# Mutating a nanobody against the Btk PH domain

The target is the PH domain of tyrosine-protein kinase Btk from Drosophila melanogaster.

Target sequence: DVVKSGSMVKRAQNKKRFTPVNYKHRWFELTKRTFSYFDVENVERRRERGRIHLKGVRLVEEATVSGEGGDPFAPDGYPFQVGYCEISASANSHQLENGNGGGSGVGIEGQQSGRAVPQYTLYVIANSEKERSEWIRAIRQVCE

Starting nanobody, numbered sequentially along the chain: EVQLVESGGGLVQAGGSLRLSCVASGIISRKKIIAWYRQPPGNERDWVATIFGRLAFYADSVKGRFTVSRDNAKNTLYLQMNSLEPEDTATYYCWDNGRQIWGQGTLVTVSS

Structure prediction before any mutation:
Amino acid sequence: DVVKSGSMVKRAQNKKRFTPVNYKHRWFELTKRTFSYFDVENVERRRERGRIHLKGVRLVEEATVSGEGGDPFAPDGYPFQVGYCEISASANSHQLENGNGGGSGVGIEGQQSGRAVPQYTLYVIANSEKERSEWIRAIRQVCE
Amino acid sequence: EVQLVESGGGLVQAGGSLRLSCVASGIISRKKIIAWYRQPPGNERDWVATIFGRLAFYADSVKGRFTVSRDNAKNTLYLQMNSLEPEDTATYYCWDNGRQIWGQGTLVTVSS
């Protein structure tokens, strides 16, 4: 059922500063319906820390640092971002404090297709350019 | 083809220190997530520490006692373990996230 999985580093939601405490190591799983991340603490029984329903995804793209102070940890990896909206009250299983649910204030404008602009952004750092491209492609494929 | 070889395990008294090494047979990029896990006897494999570039992450149970570091010139990941407790007894494994491979493990036994 899992289409793609692997560990990546993400930025905690609702944090504006780029400090080490605001980054988390998570295990990610992509299914046909969800993009979820888990604690890495126990390999056999990972606890889910957040879930994005793919029907709410509005964009998936490489993330770049431009015009501002930048993310000092982006040179250590290959960042991308997932812009999304919450789908329903039952989909609010991401009610973790700083790890999901909150907006970062870095919204990418939604397209004029009549869909809502993203309410939230998940900022993720992949381990290689190839891995970043594969994640972006895989997520986009499932969202079609 | 990459293999990971852990070493440095052994028997140590509580309060002691050990340094584990994980040597890769291939090139390890400094931008990869590389981690230490441990498996206590009869239990599941638990995360210990992760290094990713300049970022290091630790399980709550080892914060302040363990330090992970990387020597990219030697393709080696280190785990410095201080103030060891009997609960740290486990087989310690290195994990290369990008290749999704484990090392064969090195046994650490902490006696009380």
């Amino acid at each position: 059922d899992v289409v793609k999985s692997g560990s990546m580093v993400k930025r905690a939601q609702n944090k504006k500063r780029f400090t080490p405490v605001n980054y988390k190591h998570r295990w990610f799983e992509l299914t046909k319906r969800t993009f979820s991340y888990f604690d890495v603490e126990n390999v056999e029984r990972r606890r889910e820390r957040g879930r994005i329903h793919l029907k709410g995804v509005r964009l998936v793209e490489e993330a770049t640092v431009s015009g501002e102070g930048g993310d000092p940890f982006a040179p250590d990896g290959y960042p991308f971002q997932v812009g999304y909206c919450e789908i329903s009250a039952s989909a609010n299983s991401h009610q973790l404090e700083n790890g999901n649910g909150g907006g970062s204030g870095v919204g990418i404008e939604g397209q004029q297709s009549g869909r809502a602009v993203p309410q939230y952004t998940l900022y993720v750092i992949a381990n290689s350019e190839k891995e970043r491209s594969e994640w972006i492609r895989a997520i986009r494929q499932v969202c079609e | 083809e990459v293999q990971l070889v852990e070493s440095g395990g052994g028997l140590v008294q509580a309060g002691g220190s050990l340094r584990l090494s994980c040597v890769a047979s291939g090139i390890i990029s400094r931008k990869k997530i590389i981690a230490w896990y441990r498996q206590p006897p009869g239990n599941e494999r638990d995360w210990v520490a992760t290094i990713f570039g300049r970022l290091a992450f630790y399980a709550d149970s080892v914060k302040g006692r363990f330090t992970v570091s990387r020597d990219n010139a030697k393709n080696t990941l280190y785990l410095q373990m201080n103030s060891l407790e009997p609960e740290d007894t486990a087989t310690y494994y290195c994990w290369d996230n990008g290749r999704q491979i484990w090392g064969q493990g090195t046994l650490v036994t902490v006696s009380s």

Every structure and binding outcome here is a computed prediction, with no affinity measurement behind it.

## CDR2 and CDR1 at the target surface

The first design makes L55R and A56I in the binder's CDR2. L55 rests against target P20, Y23 and F73, while A56 has no stable contact.

The pair is predicted to impair binding severely, so the starting nanobody remains the reference, the best design so far. The variant cannot be placed reliably on the target. A charged arginine probably suits this patch of rings poorly, though A56I may share the blame.

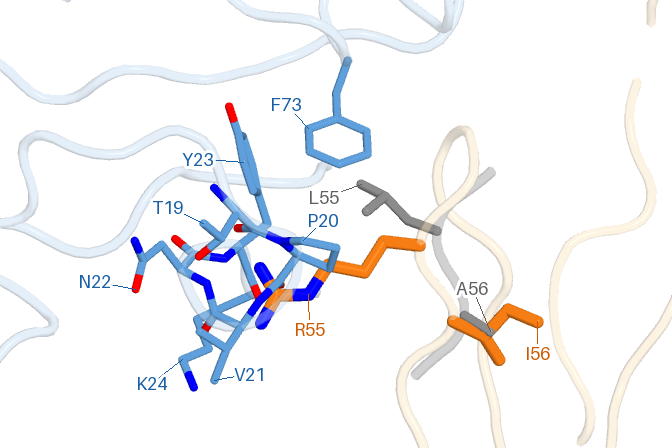
L55R and A56I, overlaid on the earlier pose near target P20, Y23 and F73, with old side chains gray, new ones orange and target residues blue. Dashes in these pictures mark polar contacts in a single prediction; some don't hold up in repeat predictions, and the text doesn't count them.

In the binder's CDR1, K32N is paired with I33L. K32 only grazes target N127. I33 lies against target S7, M8, H25 and N127, and its backbone hydrogen-bonds to N127.

The modelled interaction gets much stronger, and both mutations enter the reference. N32 still only grazes target N127, while L33 keeps the backbone bond and the packing with S7 and H25. Elsewhere, binder R30 gains a salt bridge to target D76 and binder R54 settles against that same aspartate, although binder K31 loses its hydrogen bond to target Y78. The loop may sit more comfortably, but neither mutation can be credited alone.

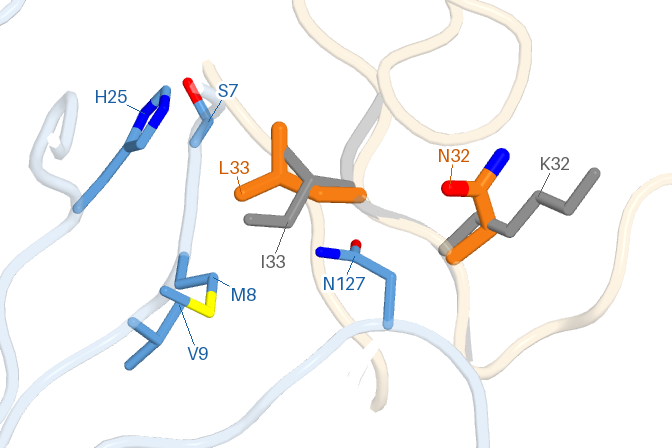
I33L and K32N beside target S7, M8, H25 and N127.

The same binder positions next receive N32Q and L33I. In the reference, N32 brushes target N127, and L33 meets target S7, H25 and N127.

This design is far inferior by the score and is dropped. Q32 remains marginal, while I33 recovers its packing with target M8 and N127. Binder F52 loses its packing with target N127, as does binder R54 with target D76. More contacts at one position need not make a better interface. Isoleucine's branching near the backbone may be awkward here, but asparagine at position 32 could equally be what matters.

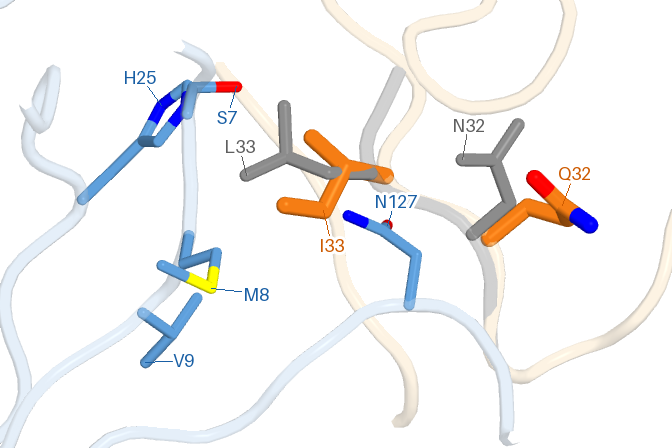
L33I and N32Q with target S7, M8, H25 and N127.

## Along the target's strands

F57Q replaces a CDR2 phenylalanine that lies across target V9, Y23, K24 and H25.

The mutation is predicted to diminish binding, and F57 stays. The glutamine hydrogen-bonds to the backbone of target Y23 and H25 but gives up the ring's broad packing. Polar groups must shed water before they pair, so the new bonds probably return too little to cover that loss in this setting.

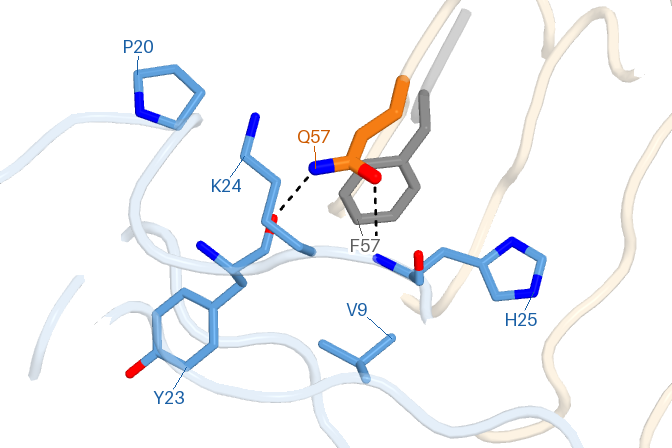
F57Q next to target V9, Y23, K24 and H25.

Q100N shortens a CDR3 side chain that only skims target S5, G6 and W27.

The design underperforms in silico and is set aside. N100 has the same amide group but makes no lasting contact with the target. Reach may matter at this position, although such faint original contacts hardly explain the decline.

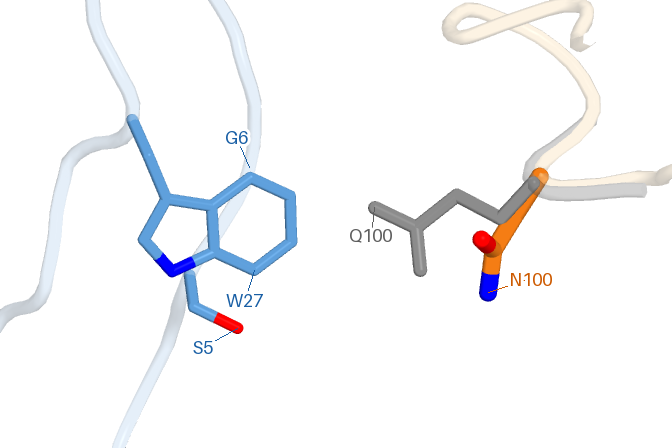
Q100N near target S5, G6 and W27.

Another design combines L33M and F57Y. Binder L33 touches target S7 and H25 and bonds through its backbone to N127, while binder F57 covers target V9 and Y23 through H25.

The modelled interaction gets weaker, and neither mutation is kept. M33 extends its packing to target M8 and N127 but loses the backbone bond. Y57 preserves the ring contacts and adds a hydrogen bond to the backbone of target Y23. Farther away, binder E44 loses its hydrogen bond to target N42 and its salt bridge to target R45. The losses may outweigh the gains, with either mutation responsible.

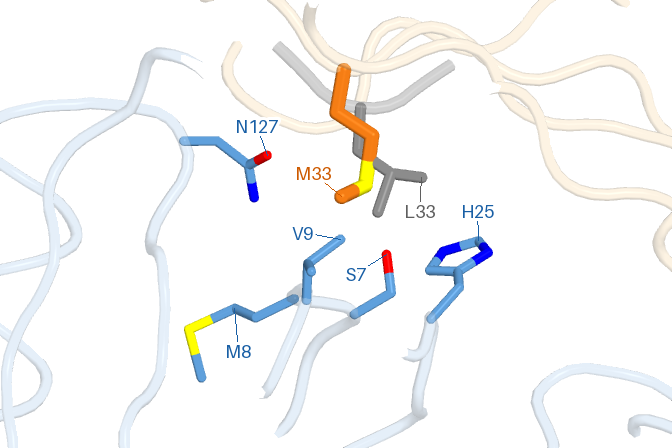
L33M among target S7, M8, H25 and N127.

F52V and F57S change two CDR2 aromatics together. F52 sits against target V9, I125 and N127, and F57 spans target V9, Y23, K24 and H25.

The pair is predicted to diminish binding sharply, leaving the reference as it is. No trustworthy complex emerges, so the new contacts are unknown. Both rings meet target V9, and valine and serine are probably too small to cover the surface around it.

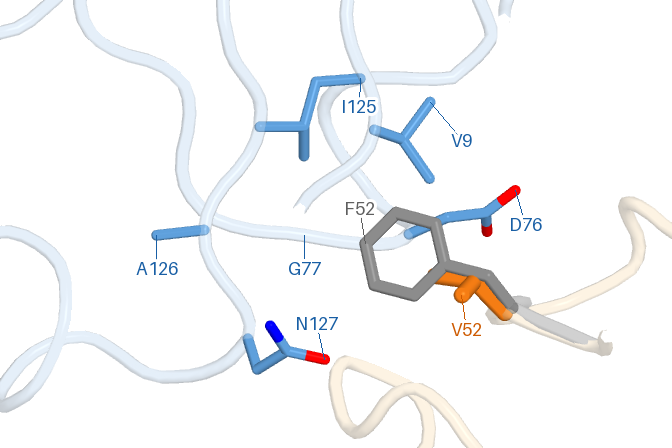
F52V, overlaid on the earlier pose near target V9, I125 and N127.

L33N comes with F57L. The two original binder residues share target H25, with L33 also reaching target S7 and N127, and F57 reaching target V9, Y23 and K24.

This design underperforms badly in silico and is discarded. Its position on the target is uncertain. A polar amide at 33 and a smaller, non-aromatic side chain at 57 plausibly undo the packing around target H25, though their effects cannot be separated.

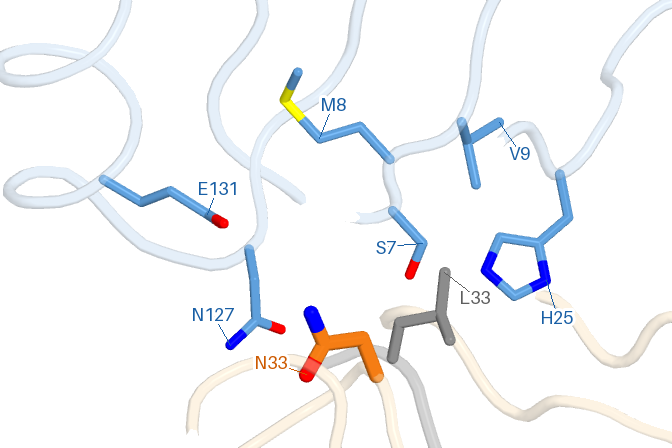
L33N with target S7, H25, N127 and E131.

G98A adds a methyl group to a CDR3 glycine that has no persistent target contact.

Predicted binding is essentially unchanged, and the reference keeps G98. The alanine just reaches target N127. There seems to be room for the methyl group, but little for it to bury.

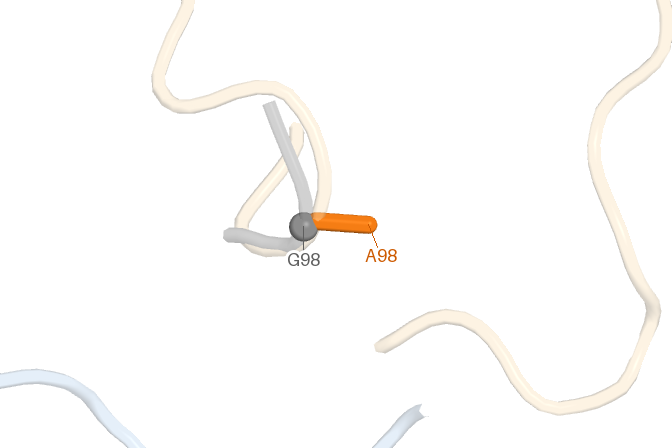
G98A, with no target residue close enough to be drawn.

F52L, made alone, swaps leucine for the binder ring that contacts target V9, I125 and N127.

The modelled interaction gets much weaker, so F52 is retained. L52 touches target V9 and P75 but no longer I125 or N127. Binder L33 also loses its packing with target S7 and its backbone bond to target N127. Because this mutation stands alone, it suggests that hydrophobicity is not enough here: the site appears to need the size and flat shape of the ring.

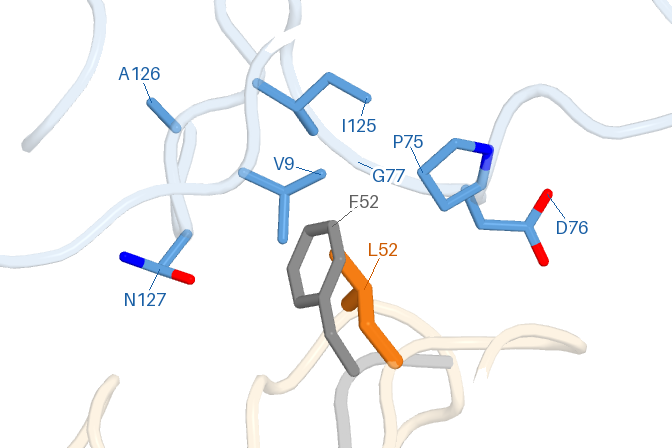
F52L amid target V9, P75, I125 and N127.

T50P alters a CDR2 threonine that both leans on target H25 and hydrogen-bonds to it.

The design is greatly inferior by the score and is not carried forward. No reliable binding geometry is found. Proline lacks both the hydroxyl group and the backbone NH, so it may remove the bond to the histidine while also distorting the binder strand that leads into the loop.

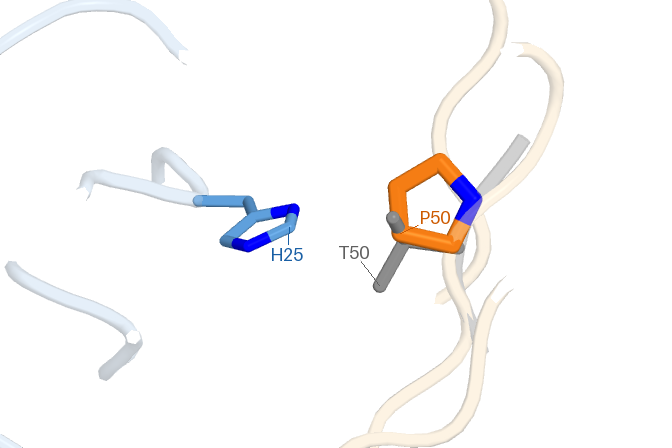
T50P, overlaid on the earlier pose beside target H25.

## Around target P75 and D76

R30N removes a positive charge from CDR1, where R30 forms a salt bridge with target D76.

The mutation is predicted to boost binding and joins the reference. N30 scarcely reaches the aspartate, but contacts shift elsewhere. Binder F52 gains target P75, and binder D46 bonds to the backbone of target N42. Binder L33 now packs against target N127, giving up its backbone bond there and its contact with target S7, while binder Y37 leaves target V43. An exposed salt bridge is often worth little, and releasing this one may allow a better overall fit.

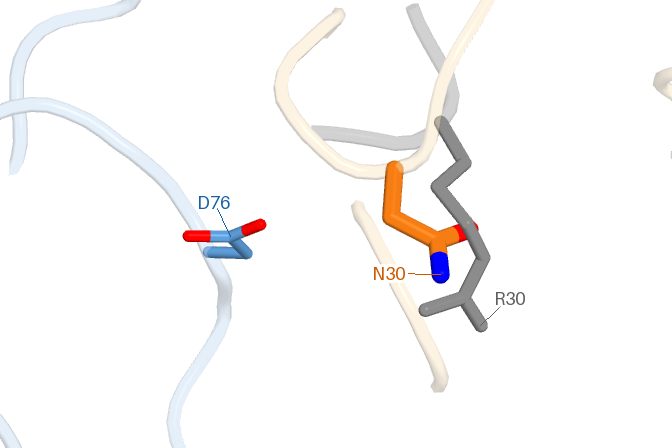
R30N near target D76, with the old binder overlaid on the new pose.

L55V trims a CDR2 leucine that now nestles among target P20, Y23 and P75.

The change is predicted to impair binding heavily, and L55 stays. Valine holds on to target P75 alone. Binder L33 regains its earlier contacts with target S7 and N127, but binder K31 no longer packs against target D76. Leucine's length probably lets it bridge separate stretches of the target. Together with the design containing L55R, this points to a need for both reach and nonpolar character.

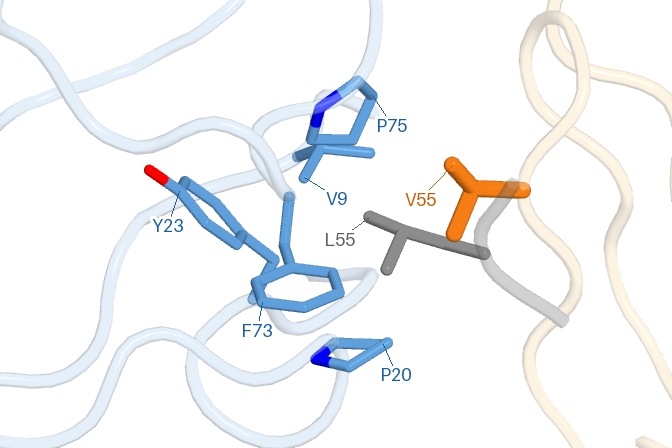
L55V facing target P20, Y23, F73 and P75.

## The helix at target E131

A56E in CDR2 is combined with Q100K in CDR3. Neither original residue makes a consistent target contact in the current reference.

The design outperforms in silico, and both mutations are carried forward. K100 forms a salt bridge with target E131, while E56 still has no regular partner. A long, positive side chain reaching the glutamate is the likeliest explanation, and it fits the poorer showing of the short, neutral N100. An indirect contribution from E56 cannot be excluded.

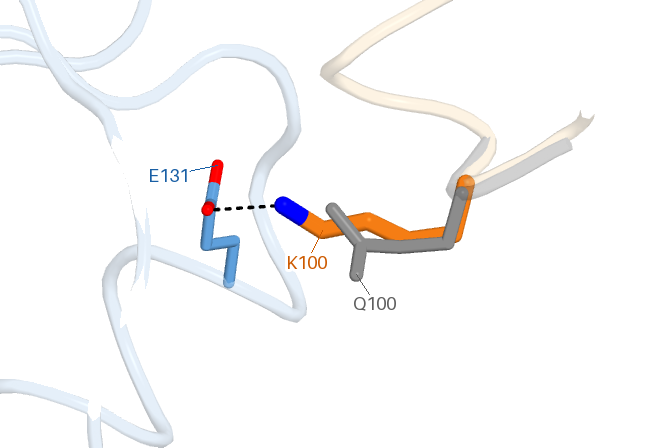
Q100K and target E131.

## The surface around target V9 and H25

T50K and F52N are made together in CDR2. T50 packs and hydrogen-bonds with target H25, and F52 now lies against target V9, P75, D76 and I125.

The modelled interaction gets far weaker, and the reference stands. The variant has no dependable placement on the target. Lysine may be too long for the space beside the histidine, and asparagine is a poor substitute for a broad hydrophobic ring. Either could suffice, given the earlier results at these positions.

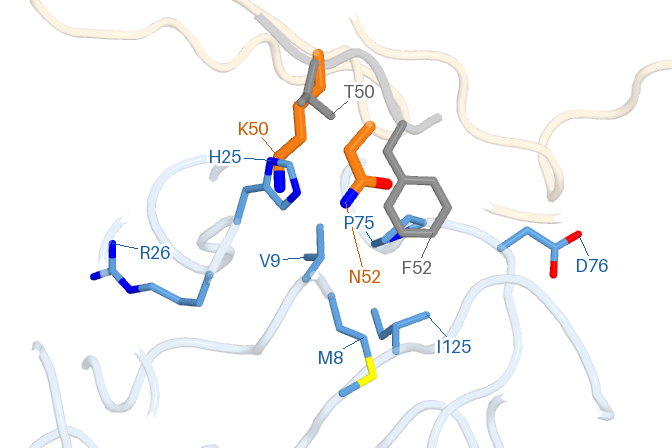
F52N and T50K, overlaid on the earlier pose near target V9, H25, P75 and I125.

I34L in CDR1 accompanies a repeat of F57Q. Binder I34 has no sustained target contact, while binder F57 still covers target V9, Y23, K24 and H25.

The design is about level with the reference by the score and is not adopted. L34 makes no stable contact either, and Q57 rests against target H25 and bonds to its backbone. Binder L55 gains target V9 but loses P20. Since F57Q alone was unfavorable earlier, the cost of losing this ring seems to depend on context. I34L or the mutations kept in between may compensate, but the contacts do not show which.

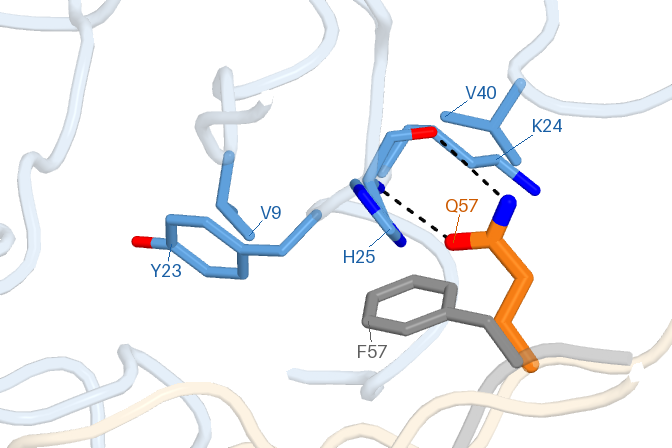
F57Q alongside target V9, Y23, K24 and H25.

## The whole interface

The best design overall carries R30N, K32N, I33L, A56E and Q100K. It is predicted to bind far better than the starting nanobody, and its interface is modelled with confidence.

Final sequence: EVQLVESGGGLVQAGGSLRLSCVASGIISNKNLIAWYRQPPGNERDWVATIFGRLEFYADSVKGRFTVSRDNAKNTLYLQMNSLEPEDTATYYCWDNGRKIWGQGTLVTVSS

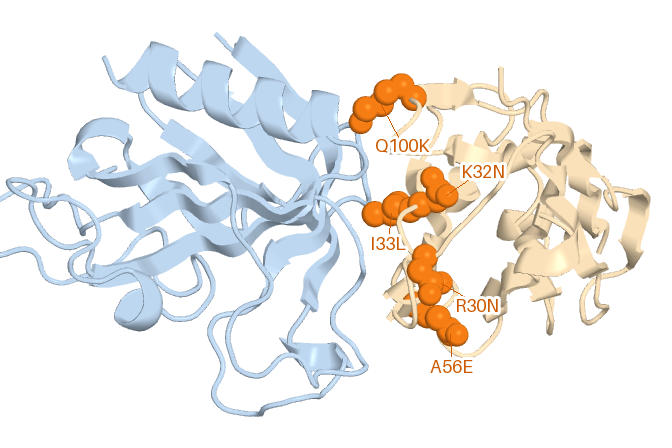
The final complex, with the target pale blue, the binder pale orange and side chains that differ from the start as orange spheres.

The predictions favor a binder whose CDR2 covers the target's strands with well-fitted, mostly nonpolar side chains. That means phenylalanine at 52 against target V9, P75 and I125, leucine at 55 spanning target P20, Y23 and P75, and a small hydrogen-bonding threonine at 50 beside target H25. Phenylalanine is the safest choice at 57, although glutamine is tolerated in one setting.

Around this core, they favor binder N32 and L33 as a pair near target H25 and N127, and asparagine over arginine at 30. Lysine at 100, tested only alongside E56, supplies a charge partner for target E131. The unmutated framework residues D46 and W47 meet the target loop from V40 to N42.

The predictions argue against shrinking binder positions 52 or 55, placing proline at 50, or using combinations that bring charged or small polar residues into the core. Added hydrogen bonds are no guarantee of better predicted binding, especially when they come at the cost of close packing.